A single phenylalanine supplied the only aromatic ring in the binding site, a patch otherwise rich in leucine, valine and isoleucine and dotted with polar residues. The site belonged to the target of this study, a PilT protein domain protein from Pseudomonadota.

The target sequence was: MSGKYLVDTHILLWVLNADSRLSDHHRDIFLAGREVIISAVSVAEIAIKKSIGKVTLTGDVVDILRSNGIPILGINELHAARLEHLPLHHRDPFDRLLVAQAQIEGLTLVTADRQFSSYDVALV

The starting design, a minibinder of 73 residues, was: RRFRERSPMARLYAMVQGALRAGGQEAIDLFLSLSPEELRDLLAAADAGEDDSPDGIAEAAAEWFRRELERRR

Co-folded model of the target and the binder:
């Protein structure tokens, strides 16, 4: 539980594109060999953003994740039900689902978005 | 135990760094467009190196990208 990390959508995209916005701190977490999980929520967000031209990521992110052995966490009914009880700090439904998943699964959320600190969730 | 087996996210990061070393954005765009078969070939090449560190994985991946970019010219 405490050794597993849920990586948010922006961090994943920064890794995939060699984006310099990825901090040394987050890079060091990955290099330390910690277990990293990607949410199906992030896969969906990327797919939608690609379809409307908001993200330039050619290819299939699922193929990349699976080829590297990176688990993709699906959304279940417990995750969805948790949304009812989350404070309304974020308007972005993708971000709210990531928080819900992190809470239900006991994961630490890897993110550069300080707005996540308003939730009861472990952050790095 | 090999680093690349214990650290899937670190391996992904290292391969992207390898692409960056080999050809910058052109190589990163290539990486993101690889078919499942081509991804398997890249992973095999990156894992074949004797240097198990993230930097060793990056260099092995970079060599694969250098050859692949040359082949496509």
């Amino acid at each position: 539980m405490s050794g597993k990390y849920l990586v948010d959508t922006h961090i994943l995209l920064w890794v995939l594109n060699a984006d310099s916005r990825l901090s040394d701190h987050h890079r060091d977490i990955f290099l330390a060999g910690r277990e990293v999980i990607i949410s199906a929520v992030s896969v969906a967000e990327i797919a939608i953003k690609k379809s409307i031209g908001k993200v330039t990521l050619t290819g299939d992110v699922v193929d990349i994740l699976r080829s590297n052995g990176i688990p993709i966490l699906g959304i279940n009914e417990l995750h969805a039900a948790r949304l009812e009880h989350l404070p309304l700090h974020h308007r972005d439904p993708f971000d709210r689902l990531l928080v819900a998943q992190a809470q239900i699964e006991g994961l630490t959320l890897v993110t550069a978005d300080r707005q996540f600190s308003s939730y009861d969730v472990a952050l790095v | 135990r090999r680093f690349r087996e214990r650290s899937p996210m670190a391996r992904l990061y290292a391969m992207v760094q390898g692409a960056l070393r080999a050809g910058g954005q052109e190589a990163i765009d290539l990486f993101l467009s690889l078919s499942p078969e081509e991804l398997r070939d890249l992973l095999a090449a990156a894992d074949a190196g004797e240097d198990d560190s993230p930097d060793g994985i990056a260099e092995a991946a970079a060599e694969w990208f250098r050859r692949e970019l040359e082949r496509r010219r």

All structures and binding outcomes described here were computed predictions, with no measured affinity behind them.

In the starting model, the binder's first helix made most of the contacts. Its Met9 lay against that phenylalanine, target Phe30, and against Val36. Binder Leu12 met target Val15, Leu16, Asn68 and Ile70, while binder Tyr13 spanned target Val15, Leu22, Arg27 and Leu31. The second helix brought Leu32 to target Leu16, Leu57 and Thr58, the third rested beside target Ser67, and the fourth touched target Leu31. Each new design mutated the best binder so far, the incumbent, and was judged against it.

The first design, p.Asp55Glu, was superior to the starting binder by the score. The mutation lengthened an acidic side chain in the fourth helix by one methylene group, but neither form made lasting contact with the target. Elsewhere, binder Pro36 came to rest on target Asp63. Although the local contacts offered no explanation for the gain, Glu55 was carried forward.

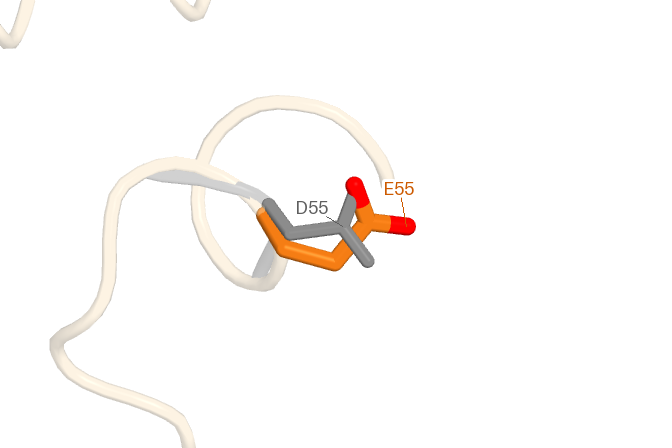
The p.Asp55Glu site, with the old side chain in gray and the new in orange; target residues, blue in these close-ups, are too distant to appear here. Throughout, dashed lines are the polar contacts of just the one model drawn; the description keeps to bonds found in a majority of the models.

With p.Ala45Arg, predicted binding was essentially unchanged. Neither alanine nor arginine engaged the target from this position in the third helix. Binder Asp29 gained a hydrogen bond to target Thr58, while binder Pro36 and Leu39 left target Asp63, among other shifts. The incumbent stayed.

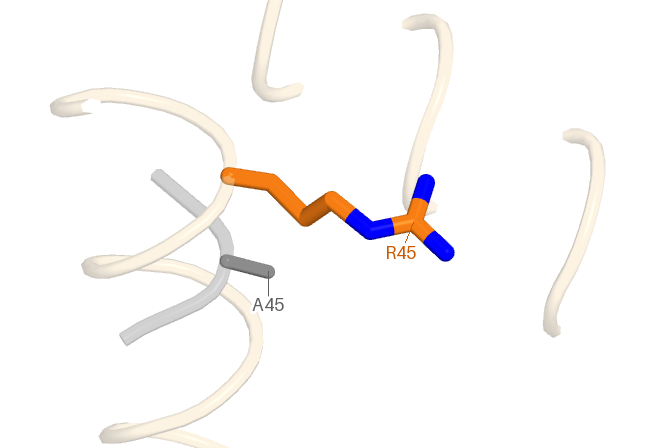
Binder mutation p.Ala45Arg, with no target residue near enough to draw.

The mutation p.Pro54Leu was predicted to weaken binding. In the fourth helix, leucine lay against target Leu31 just as proline had, although binder Leu20 lost its contact with target Ala18. Proline restricts the backbone, so it may have helped to position the helix in a way that a larger hydrophobic side chain could not.

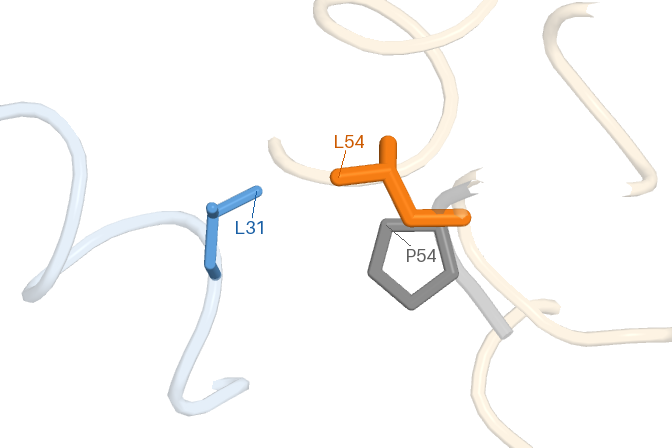
Binder mutation p.Pro54Leu beside target Leu31.

Next came p.Leu12Arg, which was far inferior by the score. In the incumbent, this first-helix leucine nestled against target Leu16, Asn68 and Ile70. With arginine, the binder could not be placed reliably on the target, so no new contacts could be read. A long, charged side chain was probably incompatible with such largely nonpolar surroundings.

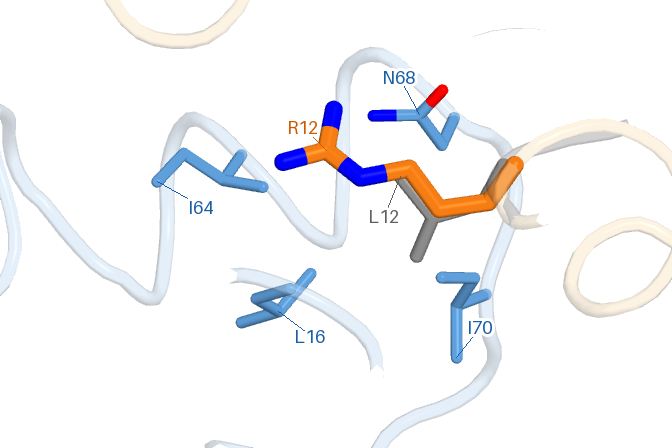
Binder mutation p.Leu12Arg with target Leu16, Ile64, Asn68 and Ile70.

The design carrying p.Gln25Asp was about level with the incumbent by the score. Glutamine, in the second helix, had only grazed target Asn17, and the shorter aspartate found no regular partner. That marginal contact appeared to be worth little.

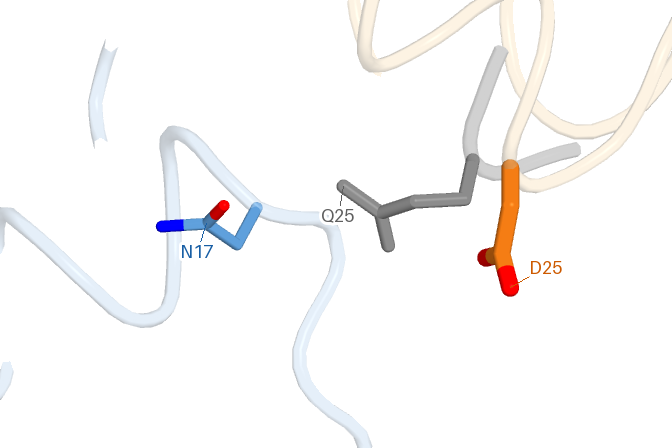
Binder mutation p.Gln25Asp near target Asn17.

For p.Met9Arg, the prediction was much weaker binding. Arginine kept methionine's contacts from the first helix to target Phe30 and Val36, reached target Ile70, and formed hydrogen bonds to the target backbone at Phe30 and Gly33. Meanwhile, binder Pro8, Tyr13 and Leu20 lost their respective contacts with target Gly69, Leu22 and Ala18. The new bonds presumably failed to repay the cost of removing water from a charged group and disturbing the nearby packing.

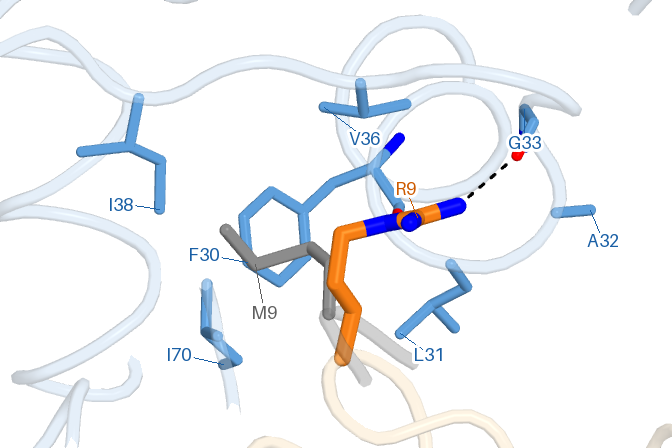
Binder mutation p.Met9Arg among target residues including Phe30, Gly33, Val36 and Ile70.

The pair p.Leu12Gln + p.Pro54Phe proved greatly inferior by the score. The original residues had touched separate parts of the target, the leucine at Leu16, Asn68 and Ile70 and the proline at Leu31, and the variant gave no trustworthy bound arrangement. A polar amide at binder position 12 was a plausible cause, but both positions had already suffered from substitution, and their effects could not be separated.

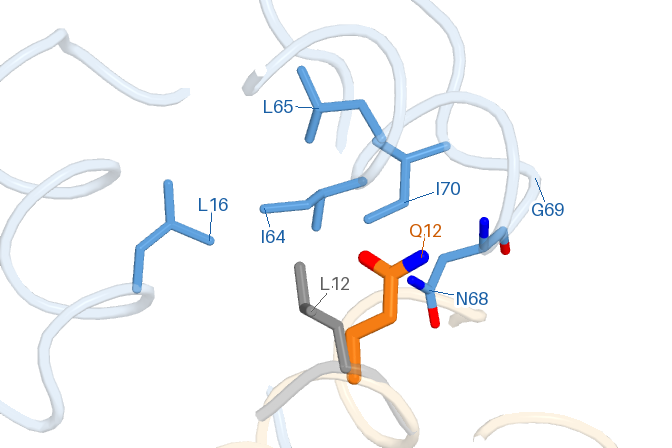
Binder mutation p.Leu12Gln, with the variant overlaid on the earlier design's pose, near target Leu16, Ile64, Asn68 and Ile70.

Shortening a first-helix side chain through p.Met15Ala was predicted to weaken binding. Methionine had merely brushed target Asn68, whereas alanine made no persistent contact, and binder Val16 parted from target Leu16. That same parting had occurred in neutral designs, so the contacts explained little. Methionine may have supported the binder's own packing.

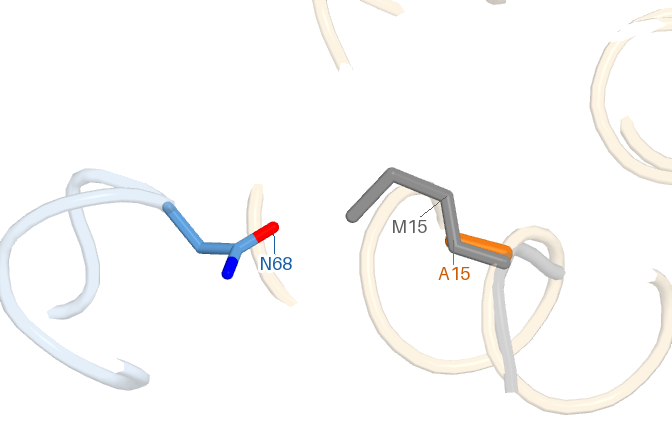
Binder mutation p.Met15Ala next to target Asn68.

A large loss of predicted binding followed p.Met9Ile + p.Leu32Asp. Isoleucine preserved the contacts with target Phe30 and Val36. In the second helix, aspartate retained leucine's contact with target Leu57 and the bond between its backbone and that of target Gly59, but lost target Leu16. Binder Leu12 also shifted from target Ile70 to Val15 and Ile64. A carboxylate beside leucines was probably costly, although the branched isoleucine could also have contributed.

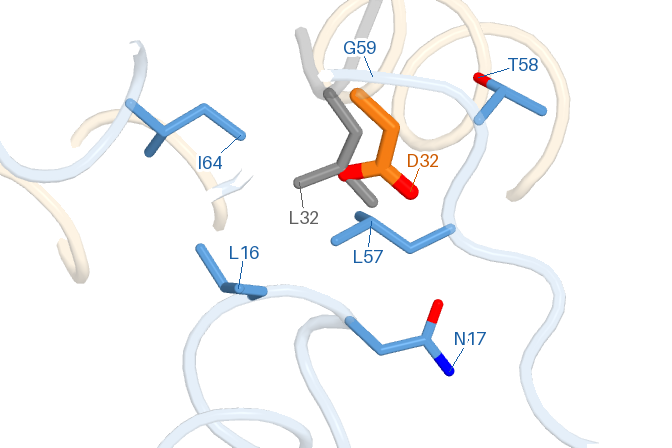
Binder mutation p.Leu32Asp facing target Leu16, Leu57, Thr58, Gly59 and Ile64.

By the score, p.Pro36Asp made no appreciable difference. This third-helix position traded packing against target Asp63 for a hydrogen bond to target Ser67. Binder Asp29 also bonded to target Thr58, while binder Leu39 withdrew from target Asp63 and Ile64. The polar gains and packing losses may have cancelled.

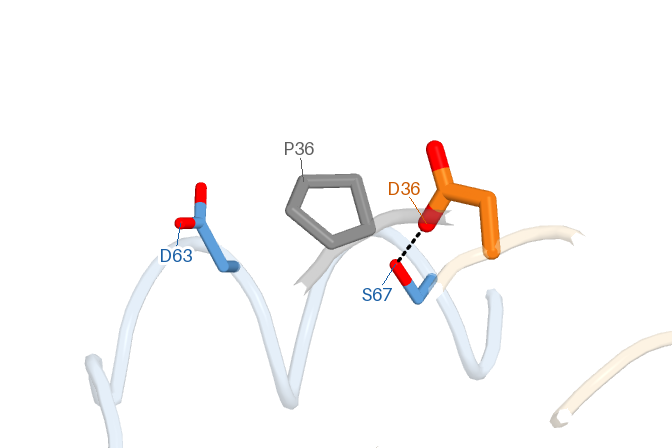
Binder mutation p.Pro36Asp with target Asp63 and Ser67.

The p.Pro8Gln design was inferior by the score. Proline, at the beginning of the first helix, had lain on target Gly69 and Ile70. Glutamine kept both, added target Asn68 and made a hydrogen bond to the backbone of target Gly69. These richer contacts did not account for the decline.

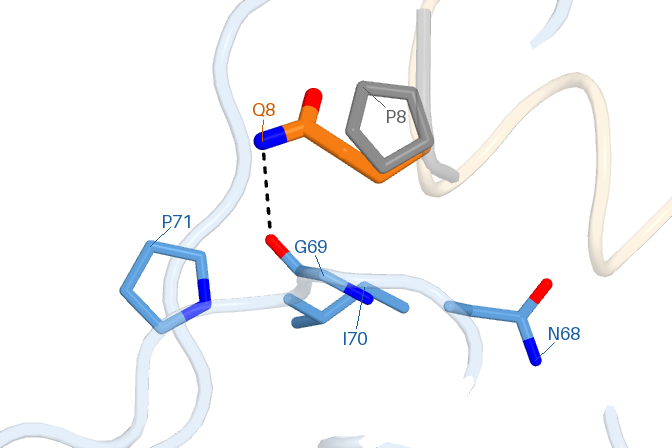
Binder mutation p.Pro8Gln alongside target Asn68, Gly69, Ile70 and Pro71.

Together, p.Val16Ala + p.Leu43Gln were predicted to strengthen binding. In the first helix, alanine kept valine's contact with target Ala18 but gave up target Leu16. In the third, glutamine lay against target Ser67 as leucine had and added hydrogen bonds to its side chain and backbone, a sensible match of amide to serine. Farther off, binder Phe3 and Ser7 engaged target Leu31 as binder Tyr13 left it, and binder Met9 reached target Val15. Neither mutation could be credited alone, and both joined Glu55 in the incumbent.

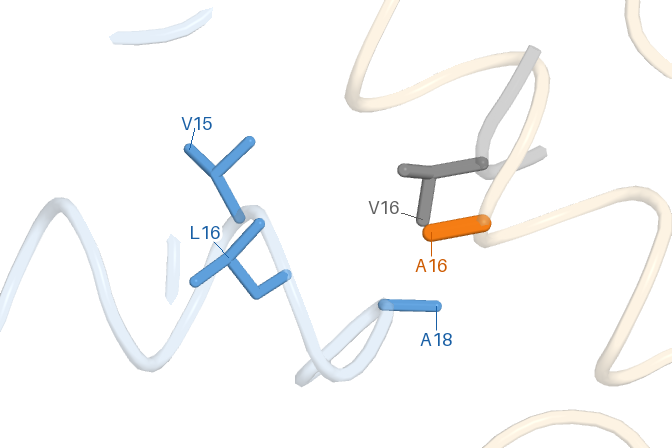
Binder mutation p.Val16Ala beside target Val15, Leu16 and Ala18.

The combination p.Pro8Asn + p.Gln43His left predicted binding about where it was. Proline by now only skimmed the target, whereas asparagine touched target Ile70 and bonded to the backbone of target Val36. Histidine reproduced glutamine's hydrogen bonds to target Ser67 and also met target Asn68. Binder Phe3 and Ser7 released target Leu31, perhaps offsetting these additions, and the pair was not kept.

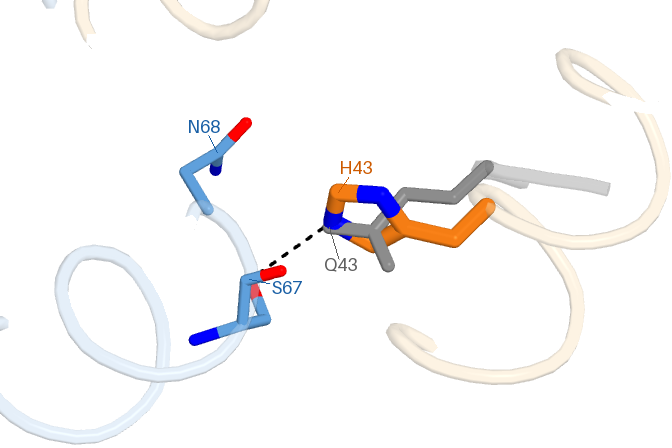
Binder mutation p.Gln43His with target Ser67 and Asn68.

Weaker binding was predicted for p.Ser33Leu. Serine, in the second helix, had sat at the fringe of target Thr58 and Gly59, and leucine pressed directly on that threonine. Although new hydrogen bonds appeared elsewhere, the neighbouring binder Leu32 lost its backbone bond to target Gly59. The added bulk may have spoiled the helix's fit against this target loop.

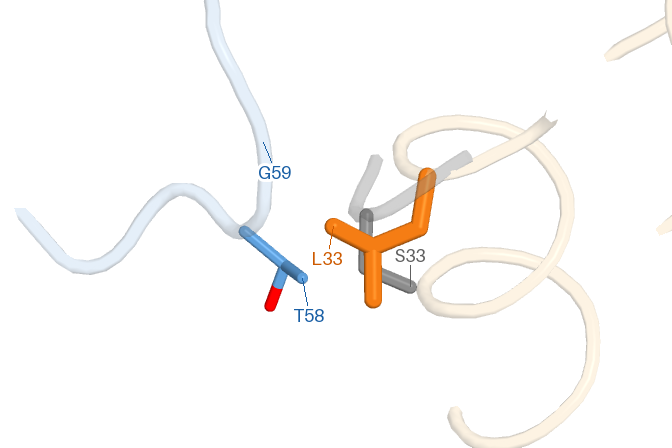
Binder mutation p.Ser33Leu near target Thr58 and Gly59.

The mutation p.Gly49Ala was neutral by the score. This loop position had no stable target partner with or without the methyl group. A new hydrogen bond from binder Ser7 to the backbone of target Phe30 brought no evident benefit.

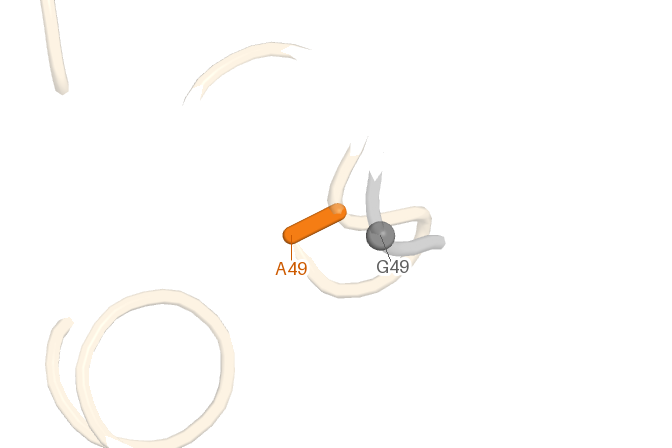
Binder mutation p.Gly49Ala, too far from the target for any of its residues to be shown.

Enlarging an aromatic ring with p.Tyr13Trp neither strengthened nor weakened predicted binding appreciably. Tryptophan covered the same target residues as the first-helix tyrosine, namely Val15, Ala18, Leu22 and Arg27, and extended to Asp19. The surface seemed to accommodate either ring, and tyrosine remained.

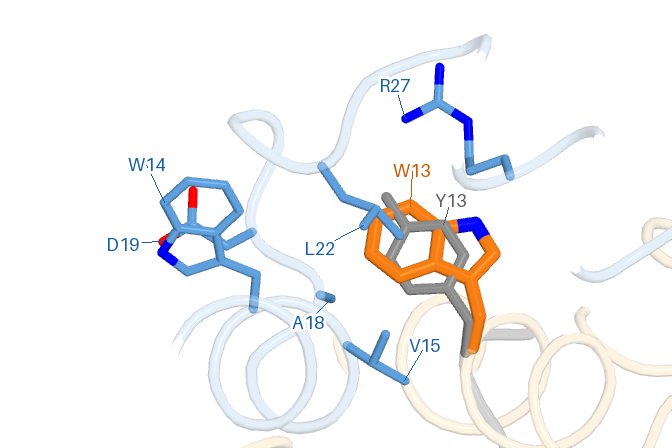
Binder mutation p.Tyr13Trp among target Trp14, Val15, Ala18, Asp19, Leu22 and Arg27.

The p.Phe3Val design scored much like the incumbent. Phenylalanine, in the binder's N-terminal loop, had leaned on target Leu31, which valine scarcely reached. Binder Gln43 also lost its hydrogen bond to the side chain of target Ser67. Neither interaction appeared essential.

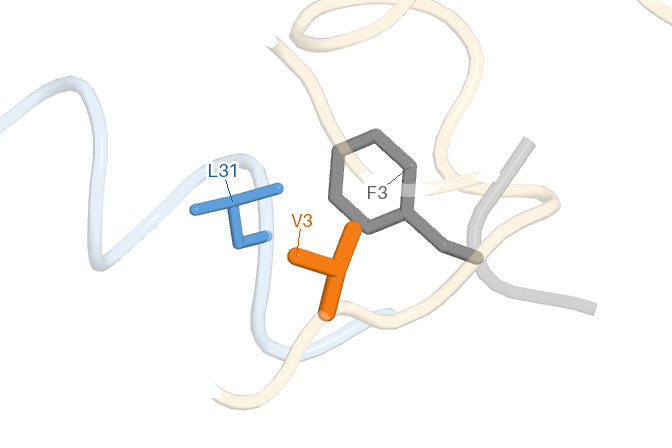
Binder mutation p.Phe3Val near target Leu31, with the old binder superimposed on the new pose.

With p.Ala14Leu, the design was superior by the score. Alanine had made no sustained contact from the first helix, whereas leucine reached target Leu31. Binder Tyr13 returned to that residue as binder Phe3 and Ser7 left it, and binder Ser7 and Pro8 settled on target Gly33 and Gly69, respectively. Covering a hydrophobic side chain from a helix may have been more favourable than doing so from a flexible tail. The mutation was carried forward.

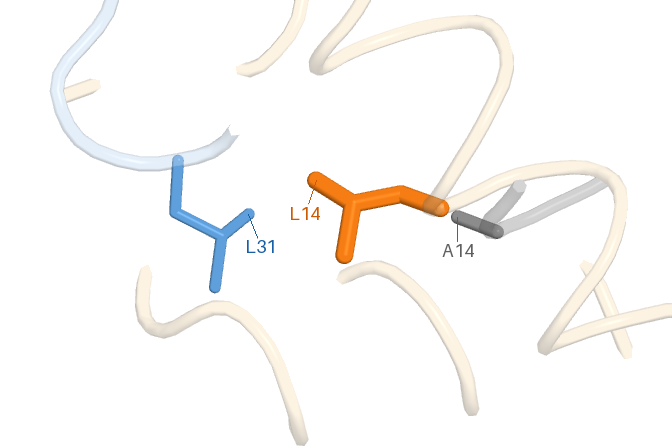
Binder mutation p.Ala14Leu beside target Leu31.

Predicted binding held roughly steady under p.Leu12Val + p.Leu32Thr. At binder position 12, contacts with target Val15, Leu16 and Ile70 gave way to contact with Asn68. At position 32, threonine kept target Ile64, exchanged target Leu16 and Thr58 for Leu57, and formed a backbone hydrogen bond with target Gly59. Smaller, uncharged residues thus seemed tolerable, at least as a pair, but the incumbent stood.

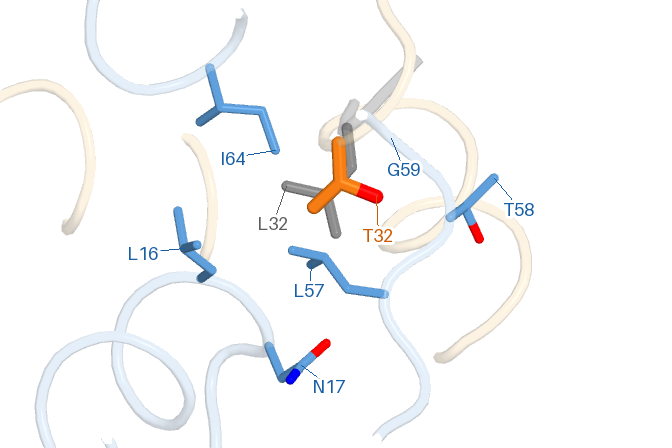
Binder mutation p.Leu32Thr facing target Leu16, Leu57, Thr58, Gly59 and Ile64.

The best design overall carried p.Ala14Leu + p.Val16Ala + p.Leu43Gln + p.Asp55Glu. It was far superior to the starting binder by the score, and its interface was modelled with confidence.

Its sequence was: RRFRERSPMARLYLMAQGALRAGGQEAIDLFLSLSPEELRDLQAAADAGEDDSPEGIAEAAAEWFRRELERRR

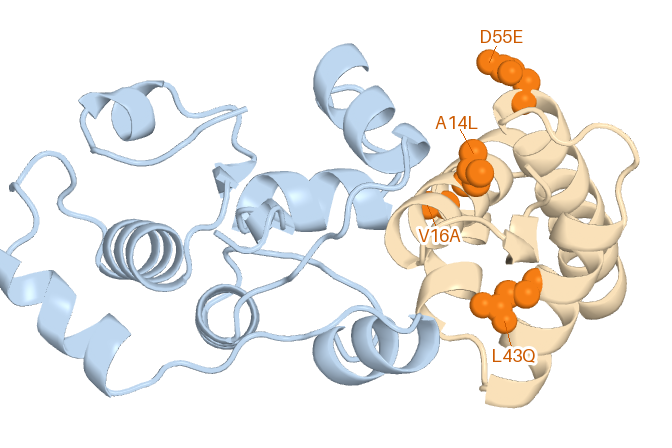
The whole final complex, with the target in pale blue, the binder in pale orange and the side chains that differ from the start as orange spheres.

The predictions favoured a binder whose first helix laid a hydrophobic face across the target. That meant methionine at position 9 against target Phe30 and Val36, an aliphatic residue at position 12 near target Leu16 and Ile70, tyrosine or tryptophan at position 13 over target Leu22 and Arg27, and leucine at position 14 on target Leu31. An uncharged residue at position 32 suited the region around target Leu57 to Gly59. A polar residue at position 43 was compatible with target Ser67, although its benefit was seen only together with binder Ala16, and its hydrogen bonds were not among the final model's contacts. Glutamate was preferred to aspartate at position 55 for no visible reason.

The largest predicted losses came in designs that put charge or a polar amide at binder positions 9, 12 or 32. The predictions also disfavoured a bulky leucine at position 33 and the single replacements tried for binder Pro8, Met15 and Pro54. Extra hydrogen bonds were an unreliable guide, and the safer course was to keep the central contacts nonpolar and extend them with a well-placed hydrophobic side chain.